# Designing a minibinder for a head tail adaptor

The target is a head tail adaptor, a type of protein that helps join a bacteriophage's head to its tail. Its binding site combines a tryptophan-bearing patch of strands with loops rich in arginine.

Target sequence: MALINDLRHRLTVFNKHQIENDIGETCWQYTEDGKIWGALTVMSGRNETLPGDTVRAEVTHKLTIRPRSCRLTTATYFVYEGQRYDVLYWQPHYKRRDRLEVMLKLVVEDA

Starting binder, a helical design of 74 residues: SPEEHAIMSALVDELEPLFEREVGTGLRAFKRIVRSMRAAGASDELVDSFQEMVLFTLGEYEDELEAAIEELNQ

The predicted pose of the binder on its target:
């Protein structure tokens, strides 16, 4: 069985959600926002230049998903096998219009 | 679970050549699998996870699959 090579990875989605604290104030907290299927692949650490930017965040991984799989924002992160991946940006898949390519940075930190 | 993932992956791998040969055959097999999972007492969570894996894997048949999923929810 070759689950790692299956390119059908199960990732957990984390998003910010509005909550009310003990004194009734509204604040924001990350919580689990479901699980999704996607294909997670290594991008060899390529630097990507965004339109209008001269400085780029380092993309480490690409996640291919169905667009309706989750709520996707610039604050979203994913967890796969205990590792956190922060969203940098996303774009339509060049060939499959029913897919998004989500560019991620692996968080290597730390406790 | 890893075991559930492996079983679902194997089922999707069996579906793929059926869809390639004839979409109607693939759709009938897909619906049969979902009905069988439900009859065996599979949770809604597990059924949804399987349906999502099929949609992710066989996305070129998304319209047909979504219609079949809607039918299964009747």
């Amino acid at each position: 069985m070759a689950l790692i090579n299956d390119l059908r990875h199960r990732l957990t989605v984390f998003n910010k959600h509005q909550i009310e604290n003990d004194i009734g104030e509204t604040c924001w907290q990350y919580t689990e926002d479901g699980k999704i299927w996607g294909a997670l692949t290594v991008m060899s650490g390529r630097n990507e230049t965004l339109p209008g930017d001269t400085v780029r965040a380092e993309v480490t991984h690409k996640l291919t998903i169905r667009p309706r799989s989750c709520r996707l924002t610039t604050a979203t992160y994913f967890v796969y096998e205990g590792q956190r991946y922060d969203v940098l940006y996303w774009q339509p898949h060049y060939k499959r219009r029913d897919r998004l390519e989500v560019m991620l940075k692996l968080v290597v930190e730390d406790a | 679970s890893p075991e559930e993932h492996a079983i679902m992956s194997a089922l999707v791998d069996e579906l793929e050549p059926l869809f390639e040969r004839e979409v109607g055959t693939g759709l009938r097999a897909f619906k049969r699998i979902v009905r069988s999972m439900r009859a065996a007492g599979a949770s809604d969570e597990l059924v949804d996870s399987f349906q999502e894996m099929v949609l992710f894997t066989l996305g070129e048949y998304e319209d047909e699959l979504e219609a079949a999923i809607e039918e299964l929810n009747q």

On the target, W37, G38 and A39 lie in a strand, while R8, R66, R68 and R99 lie in loops. All structures and binding outcomes described here come from computational prediction, not from measurement. Each mutant is compared with the reference, meaning the best design so far, and every change is made in the binder.

## Helix 3 and the target's strands

What does F to I at position 56 do? In helix 3, F56 rests against target R8, W37, G38, A39 and R66, and forms a backbone hydrogen bond to R99.

Result: The predicted effect is strongly negative, and the starting design remains the reference. The mutant cannot be placed reliably on the target. A branched isoleucine probably cannot cover the surface that the flat ring does.

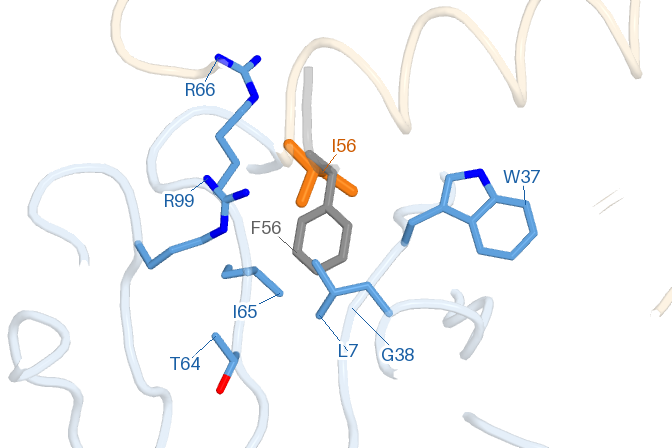
F to I at position 56, with the old side chain gray, the new one orange and target residues, including W37, R66 and R99, blue. Here and below, any dashes link polar atoms that lie close in one sampled model; the discussion ignores those that don't recur across predictions.

How does F to M at position 56 fare, putting a flexible chain where the ring meets target W37 and R66?

Result: This too has a large negative predicted effect and is dropped. No dependable binding arrangement emerges, suggesting that hydrophobicity without the ring's shape is insufficient.

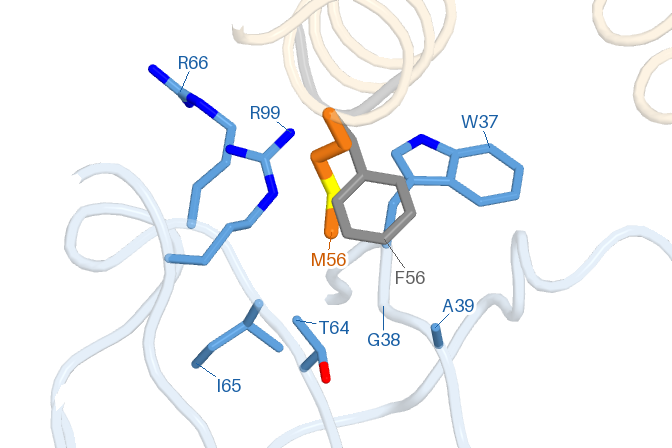
F to M at position 56, overlaid on the reference pose, near target W37, G38, R66 and R99.

What follows from L to Y at position 55? This helix 3 leucine lies against target R66.

Result: The predicted effect is negative, so leucine stays. Tyrosine may be too bulky here, but the mutant's placement is too uncertain to tell.

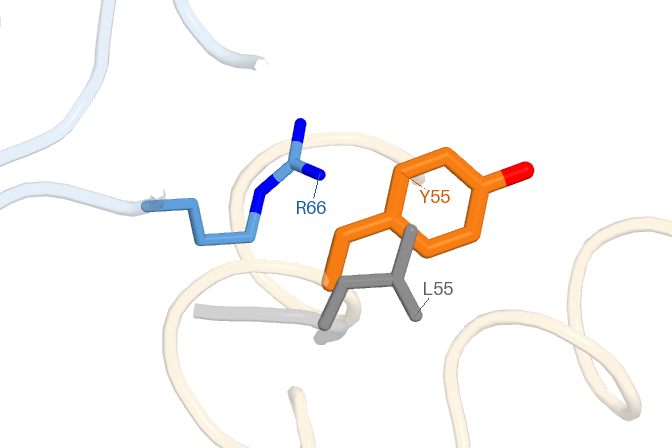
L to Y at position 55, beside target R66.

## Around the arginine loops

What happens with A to Q at position 6 and E to L at position 66? Binder A6, in helix 1, has no lasting target contact, while E66, in helix 4, forms salt bridges with target R66 and R68.

Result: The predicted effect is about neutral, and neither change is kept. Q6 makes no steady contact, and L66 only grazes target R68. These salt bridges appear dispensable, perhaps because binder E62 also pairs with target R66.

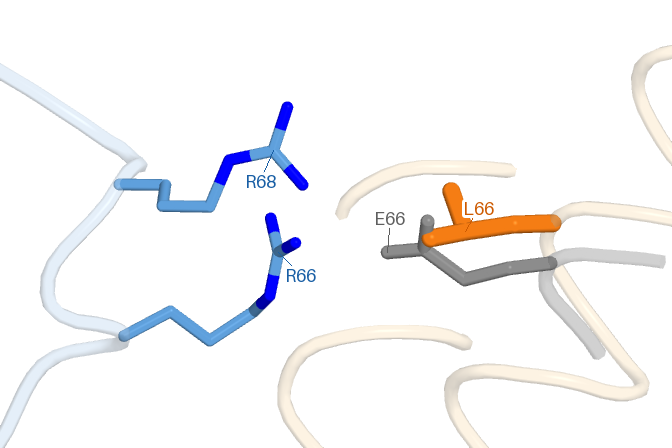
E to L at position 66, with target R66 and R68.

What about E to R at position 16 with S to A at position 49? E16, in helix 1, has no steady partner; S49, in helix 3, makes a backbone hydrogen bond to target W37.

Result: The predicted effect is positive, and this mutant becomes the reference. A49 keeps the backbone bond, which needs no hydroxyl, and R16 has no steady partner in this model. The contacts do not explain the gain, and neither change can be credited alone.

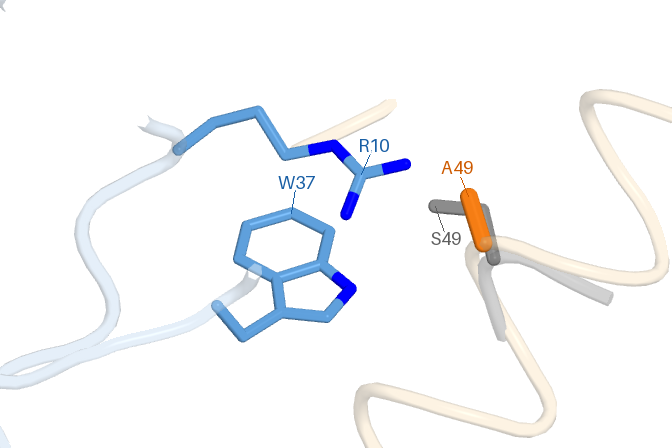
S to A at position 49, near target R10 and W37.

How does the binder respond to V to P at position 12? This helix 1 valine lightly brushes target R8.

Result: The change is negative in the prediction and is discarded. P12 still brushes target R8, and binder S9 gains a backbone hydrogen bond to it. However, binder H5 loses its bond to the R8 backbone and its packing against target W37. Proline, which lacks a backbone amide hydrogen, probably distorts the helix.

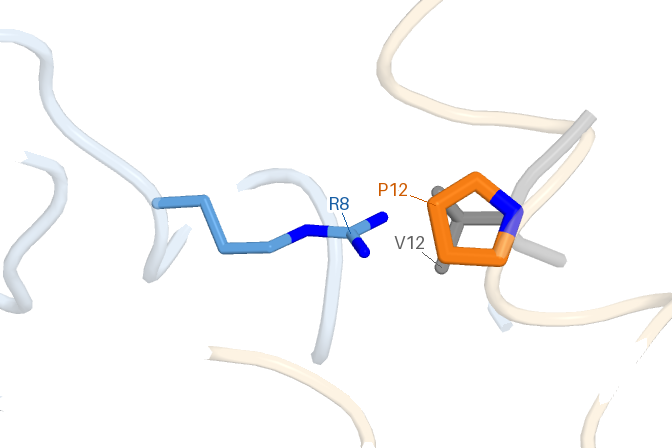
V to P at position 12, beside target R8.

What comes of T to I at position 57? In helix 3, T57 forms a hydrogen bond with target R8.

Result: A positive predicted effect makes this the new reference. I57 packs against target D6 and R8. That arginine also gains packing from binder H5 and a backbone hydrogen bond from S9, although the like charge of binder R16 is now close by. Arginine has a hydrocarbon stem, and covering it may be worth more than threonine's hydrogen bond.

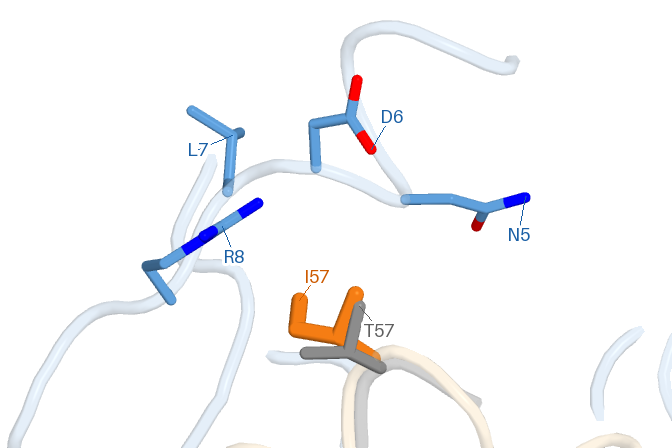
T to I at position 57, with target N5, D6, L7 and R8.

## The surface around target W37 and R8

What do V to D at position 12 and F to S at position 56 do together? V12 grazes target R8. F56 now lies against target W37, G38, T64, I65, R66 and R99, with its backbone bond to R99.

Result: The predicted effect is strongly negative, and both changes are dropped. No reliable complex is modelled. Given the earlier mutants, loss of the ring is the likely cause, though this pair cannot separate the two.

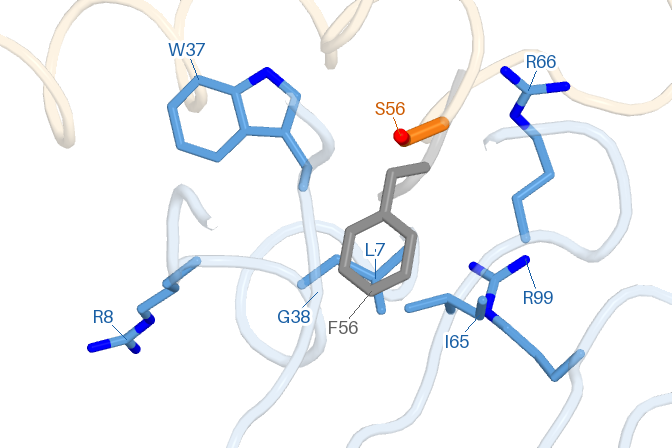
F to S at position 56, among target R8, W37, R66 and R99.

What is the effect of H to Q at position 5 with E to P at position 60? H5, in helix 1, touches target R8 and W37 and hydrogen bonds to the R8 backbone. E60, in a loop, just reaches target R96.

Result: The prediction is essentially unchanged, and the reference stands. Q5 keeps only the packing against target W37, while P60 still skims R96. The histidine's hydrogen bond therefore seems unnecessary, and this loop apparently accommodates proline.

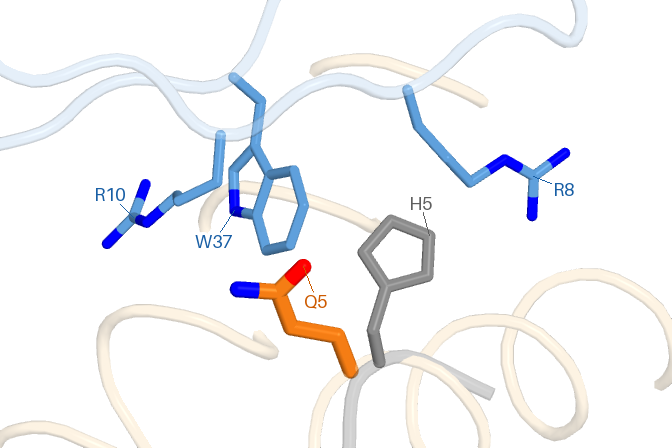
H to Q at position 5, near target R8, R10 and W37.

How does F to L at position 56 compare? Leucine offers another hydrophobic shape where the ring contacts target W37, I65 and their neighbours.

Result: The predicted effect is large and negative, so F56 stays. The binder has no trustworthy placement. With isoleucine, methionine and leucine all faring poorly, the patch seems to need a broad aromatic face.

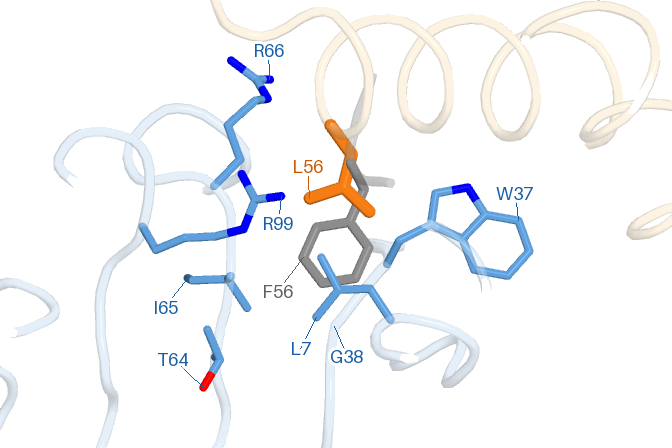
F to L at position 56, with target W37, T64, I65, R66 and R99.

What happens with E to D at position 52 and I to S at position 57? Both are in helix 3, where E52 brushes target W37 and I57 rests on target D6 and R8.

Result: Together they have a negative predicted effect and are not kept. D52 makes only glancing contact with target R10, K35 and W37. S57 hydrogen bonds to target R8, and binder V12 packs against it. Binder S9 loses its backbone bond to R8, while binder R16 leaves that arginine and loses a salt bridge it makes to target D6 in the reference. Lost isoleucine packing is a plausible cause, though D52 may contribute.

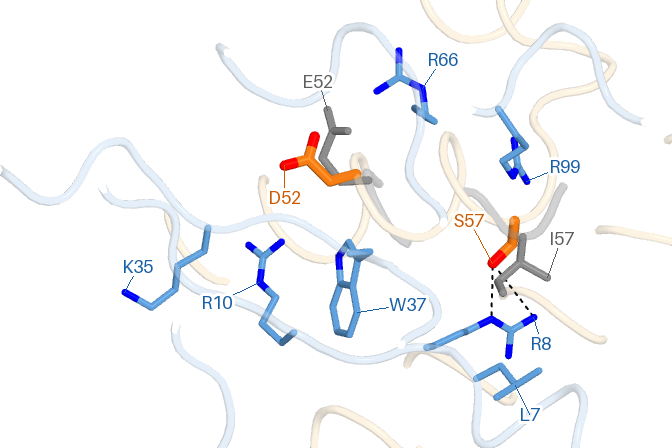
I to S at position 57 and E to D at position 52, with target R8, R10, K35 and W37.

What does F to S at position 56 do alone, exchanging the ring against target W37 and I65 for a small polar group?

Result: A strongly negative predicted effect leaves the reference in place. S56 keeps the backbone bond to target R99 and touches L7, but the ring's packing is gone. Binder H5 also loses packing on target R8, and I57 on D6, while binder E60 gains a salt bridge to target R96. These polar contacts apparently cannot replace the ring.

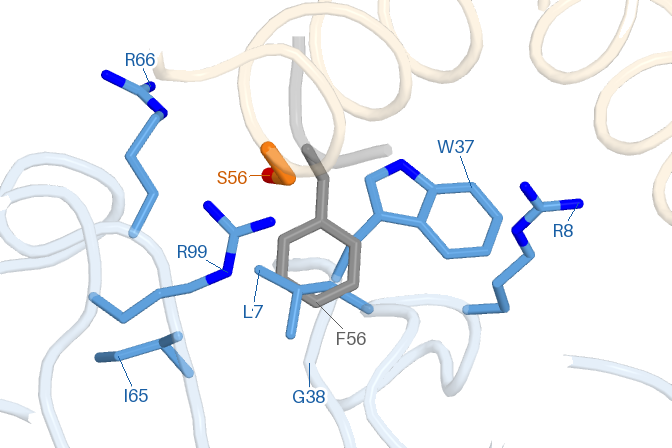
F to S at position 56, near target L7, W37, R66 and R99.

What follows from H to E at position 5 with I to R at position 7? In helix 1, H5 contacts target R8 and W37, while I7 has no steady partner.

Result: The predicted effect is positive, and both changes enter the reference. E5 retains only the packing against target W37, and binder R7 makes no lasting contact. Glutamate may suit the site's positive charge, but the contacts show no clear cause, and either change could be responsible.

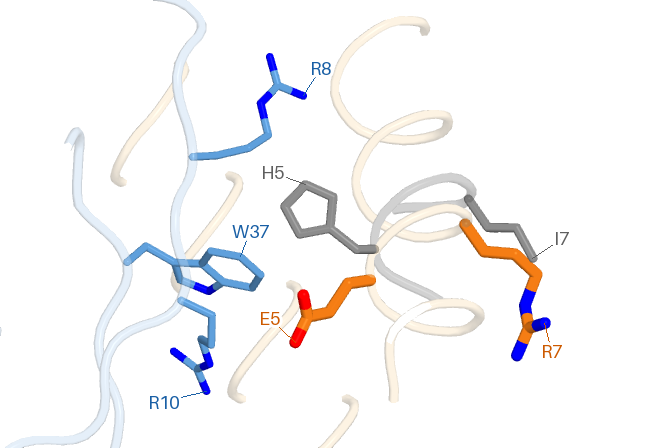
H to E at position 5 and I to R at position 7, with target R8, R10 and W37.

How does I to T at position 57 fare in this reference? I57 still lies against target D6 and R8.

Result: The reversal is negative in the prediction, so isoleucine stays. T57 touches target R8 but not D6. Binder F56 trades contact with target I65 for R8, and binder E52 shifts its salt bridge from target R10 to R66. As with serine, a smaller polar side chain seems to fill this spot less well.

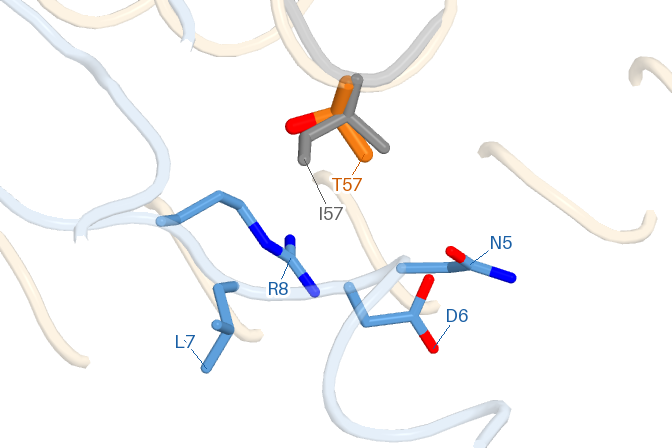
I to T at position 57, beside target N5, D6, L7 and R8.

## Helices 1 and 3 near target R8 and R10

What do D to N at position 13 and A to S at position 49 bring? D13, in helix 1, forms a salt bridge with target R8; A49 has the backbone bond to target W37.

Result: The predicted effect is strongly negative, and neither is retained. N13 makes only a hydrogen bond to target R8, while S49 adds one to W37. Binder S9 trades its backbone bond to R8 for packing, and binder E52 switches from target R10 to R66. Losing the charge at position 13 is a plausible cause, but serine may share the cost.

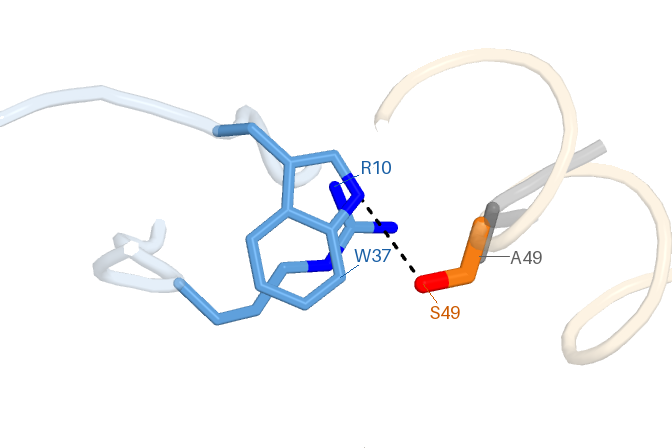
A to S at position 49, near target R10 and W37.

What about E to H at position 5 with D to K at position 48? E5 leans on target W37, and D48, in helix 3, has no steady target contact.

Result: The pair has a negative predicted effect and is set aside. H5 regains its packing and hydrogen bond with target R8, while K48 finds no steady partner. Both changes make the binder less acidic, which may be unfavorable beside so many arginines.

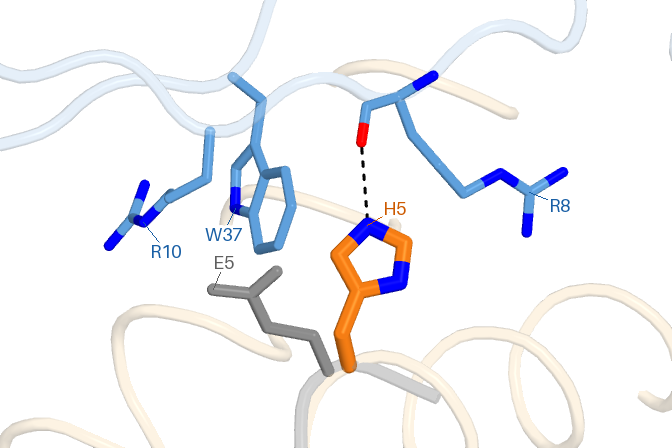
E to H at position 5, with target R8, R10 and W37.

What comes of M to V at position 53 with L to Y at position 55? In helix 3, M53 lies against target R8 and W37, and L55 against R66.

Result: The effect is predicted to be large and negative, so both are dropped. The bound arrangement is uncertain. Tyrosine alone is unfavorable in the starting design, and valine may add to the cost by lacking methionine's reach.

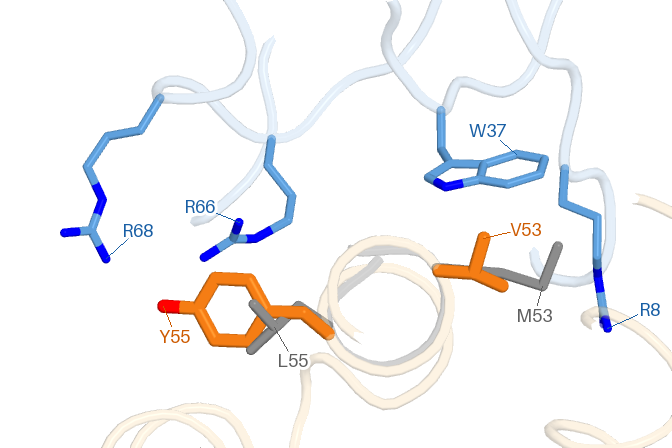
L to Y at position 55 and M to V at position 53, overlaid on the reference pose, with target R8, W37, R66 and R68.

How do E to V at position 52 and E to D at position 60 fare? E52 forms a salt bridge with target R10, while E60 skims target R96.

Result: The predicted effect is strongly negative, and the reference holds. The mutant has no dependable position on the target. Loss of the glutamate at 52 is the likelier cause, since even proline seems tolerated at 60, but neither change is tested alone.

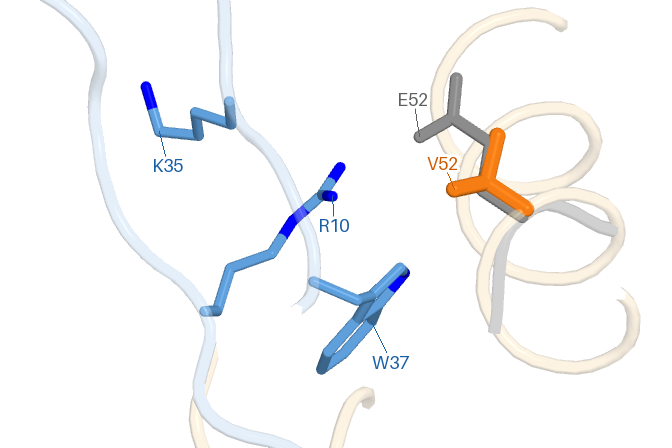
E to V at position 52, overlaid on the reference pose, near target R10, K35 and W37.

## The whole interface

The best design carries H to E at position 5, I to R at position 7, E to R at position 16, S to A at position 49 and T to I at position 57. Their combined predicted effect is strongly positive relative to the start, and the interface is modelled with confidence.

Final binder: SPEEEARMSALVDELRPLFEREVGTGLRAFKRIVRSMRAAGASDELVDAFQEMVLFILGEYEDELEAAIEELNQ

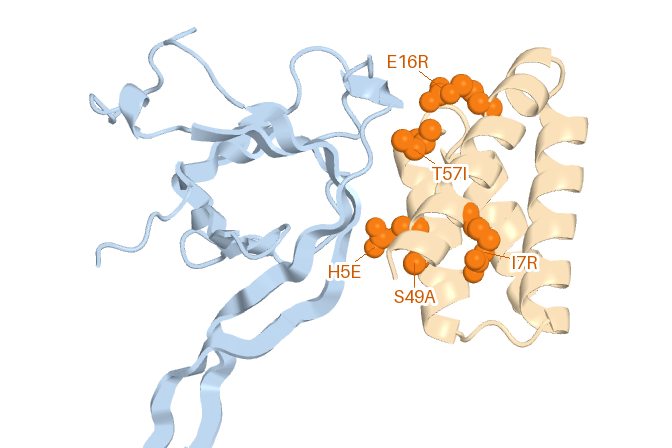
The final complex, with the target pale blue, the binder pale orange and side chains that differ from the start as orange spheres.

## What the target wants

The predictions favor a hydrophobic center on binder helix 3. The clearest preference is phenylalanine at position 56, spread across target W37, G38, A39, T64, I65, R66 and R99. Isoleucine is favored at 57, against target D6 and R8. Leucine suits 55 better than tyrosine, and methionine at 53 seems worth keeping to span target R8 and W37.

Around this center, the predictions favor acidic side chains: binder D13 paired with target R8, E52 with target R10, and E5 beside target W37. Alanine at 49 and arginines at 7 and 16 also accompany gains. All these preferences come from paired changes and are less certain. The salt bridges of binder E66 appear to matter less.

The changes to avoid, by these predictions, are aliphatic or small residues at 56, small polar residues at 57, tyrosine at 55, proline at 12 and, probably, loss of the negative charge at 13 or 52. An added hydrogen bond does not by itself promise stronger predicted binding, especially when it comes at the expense of packing or a complementary charge.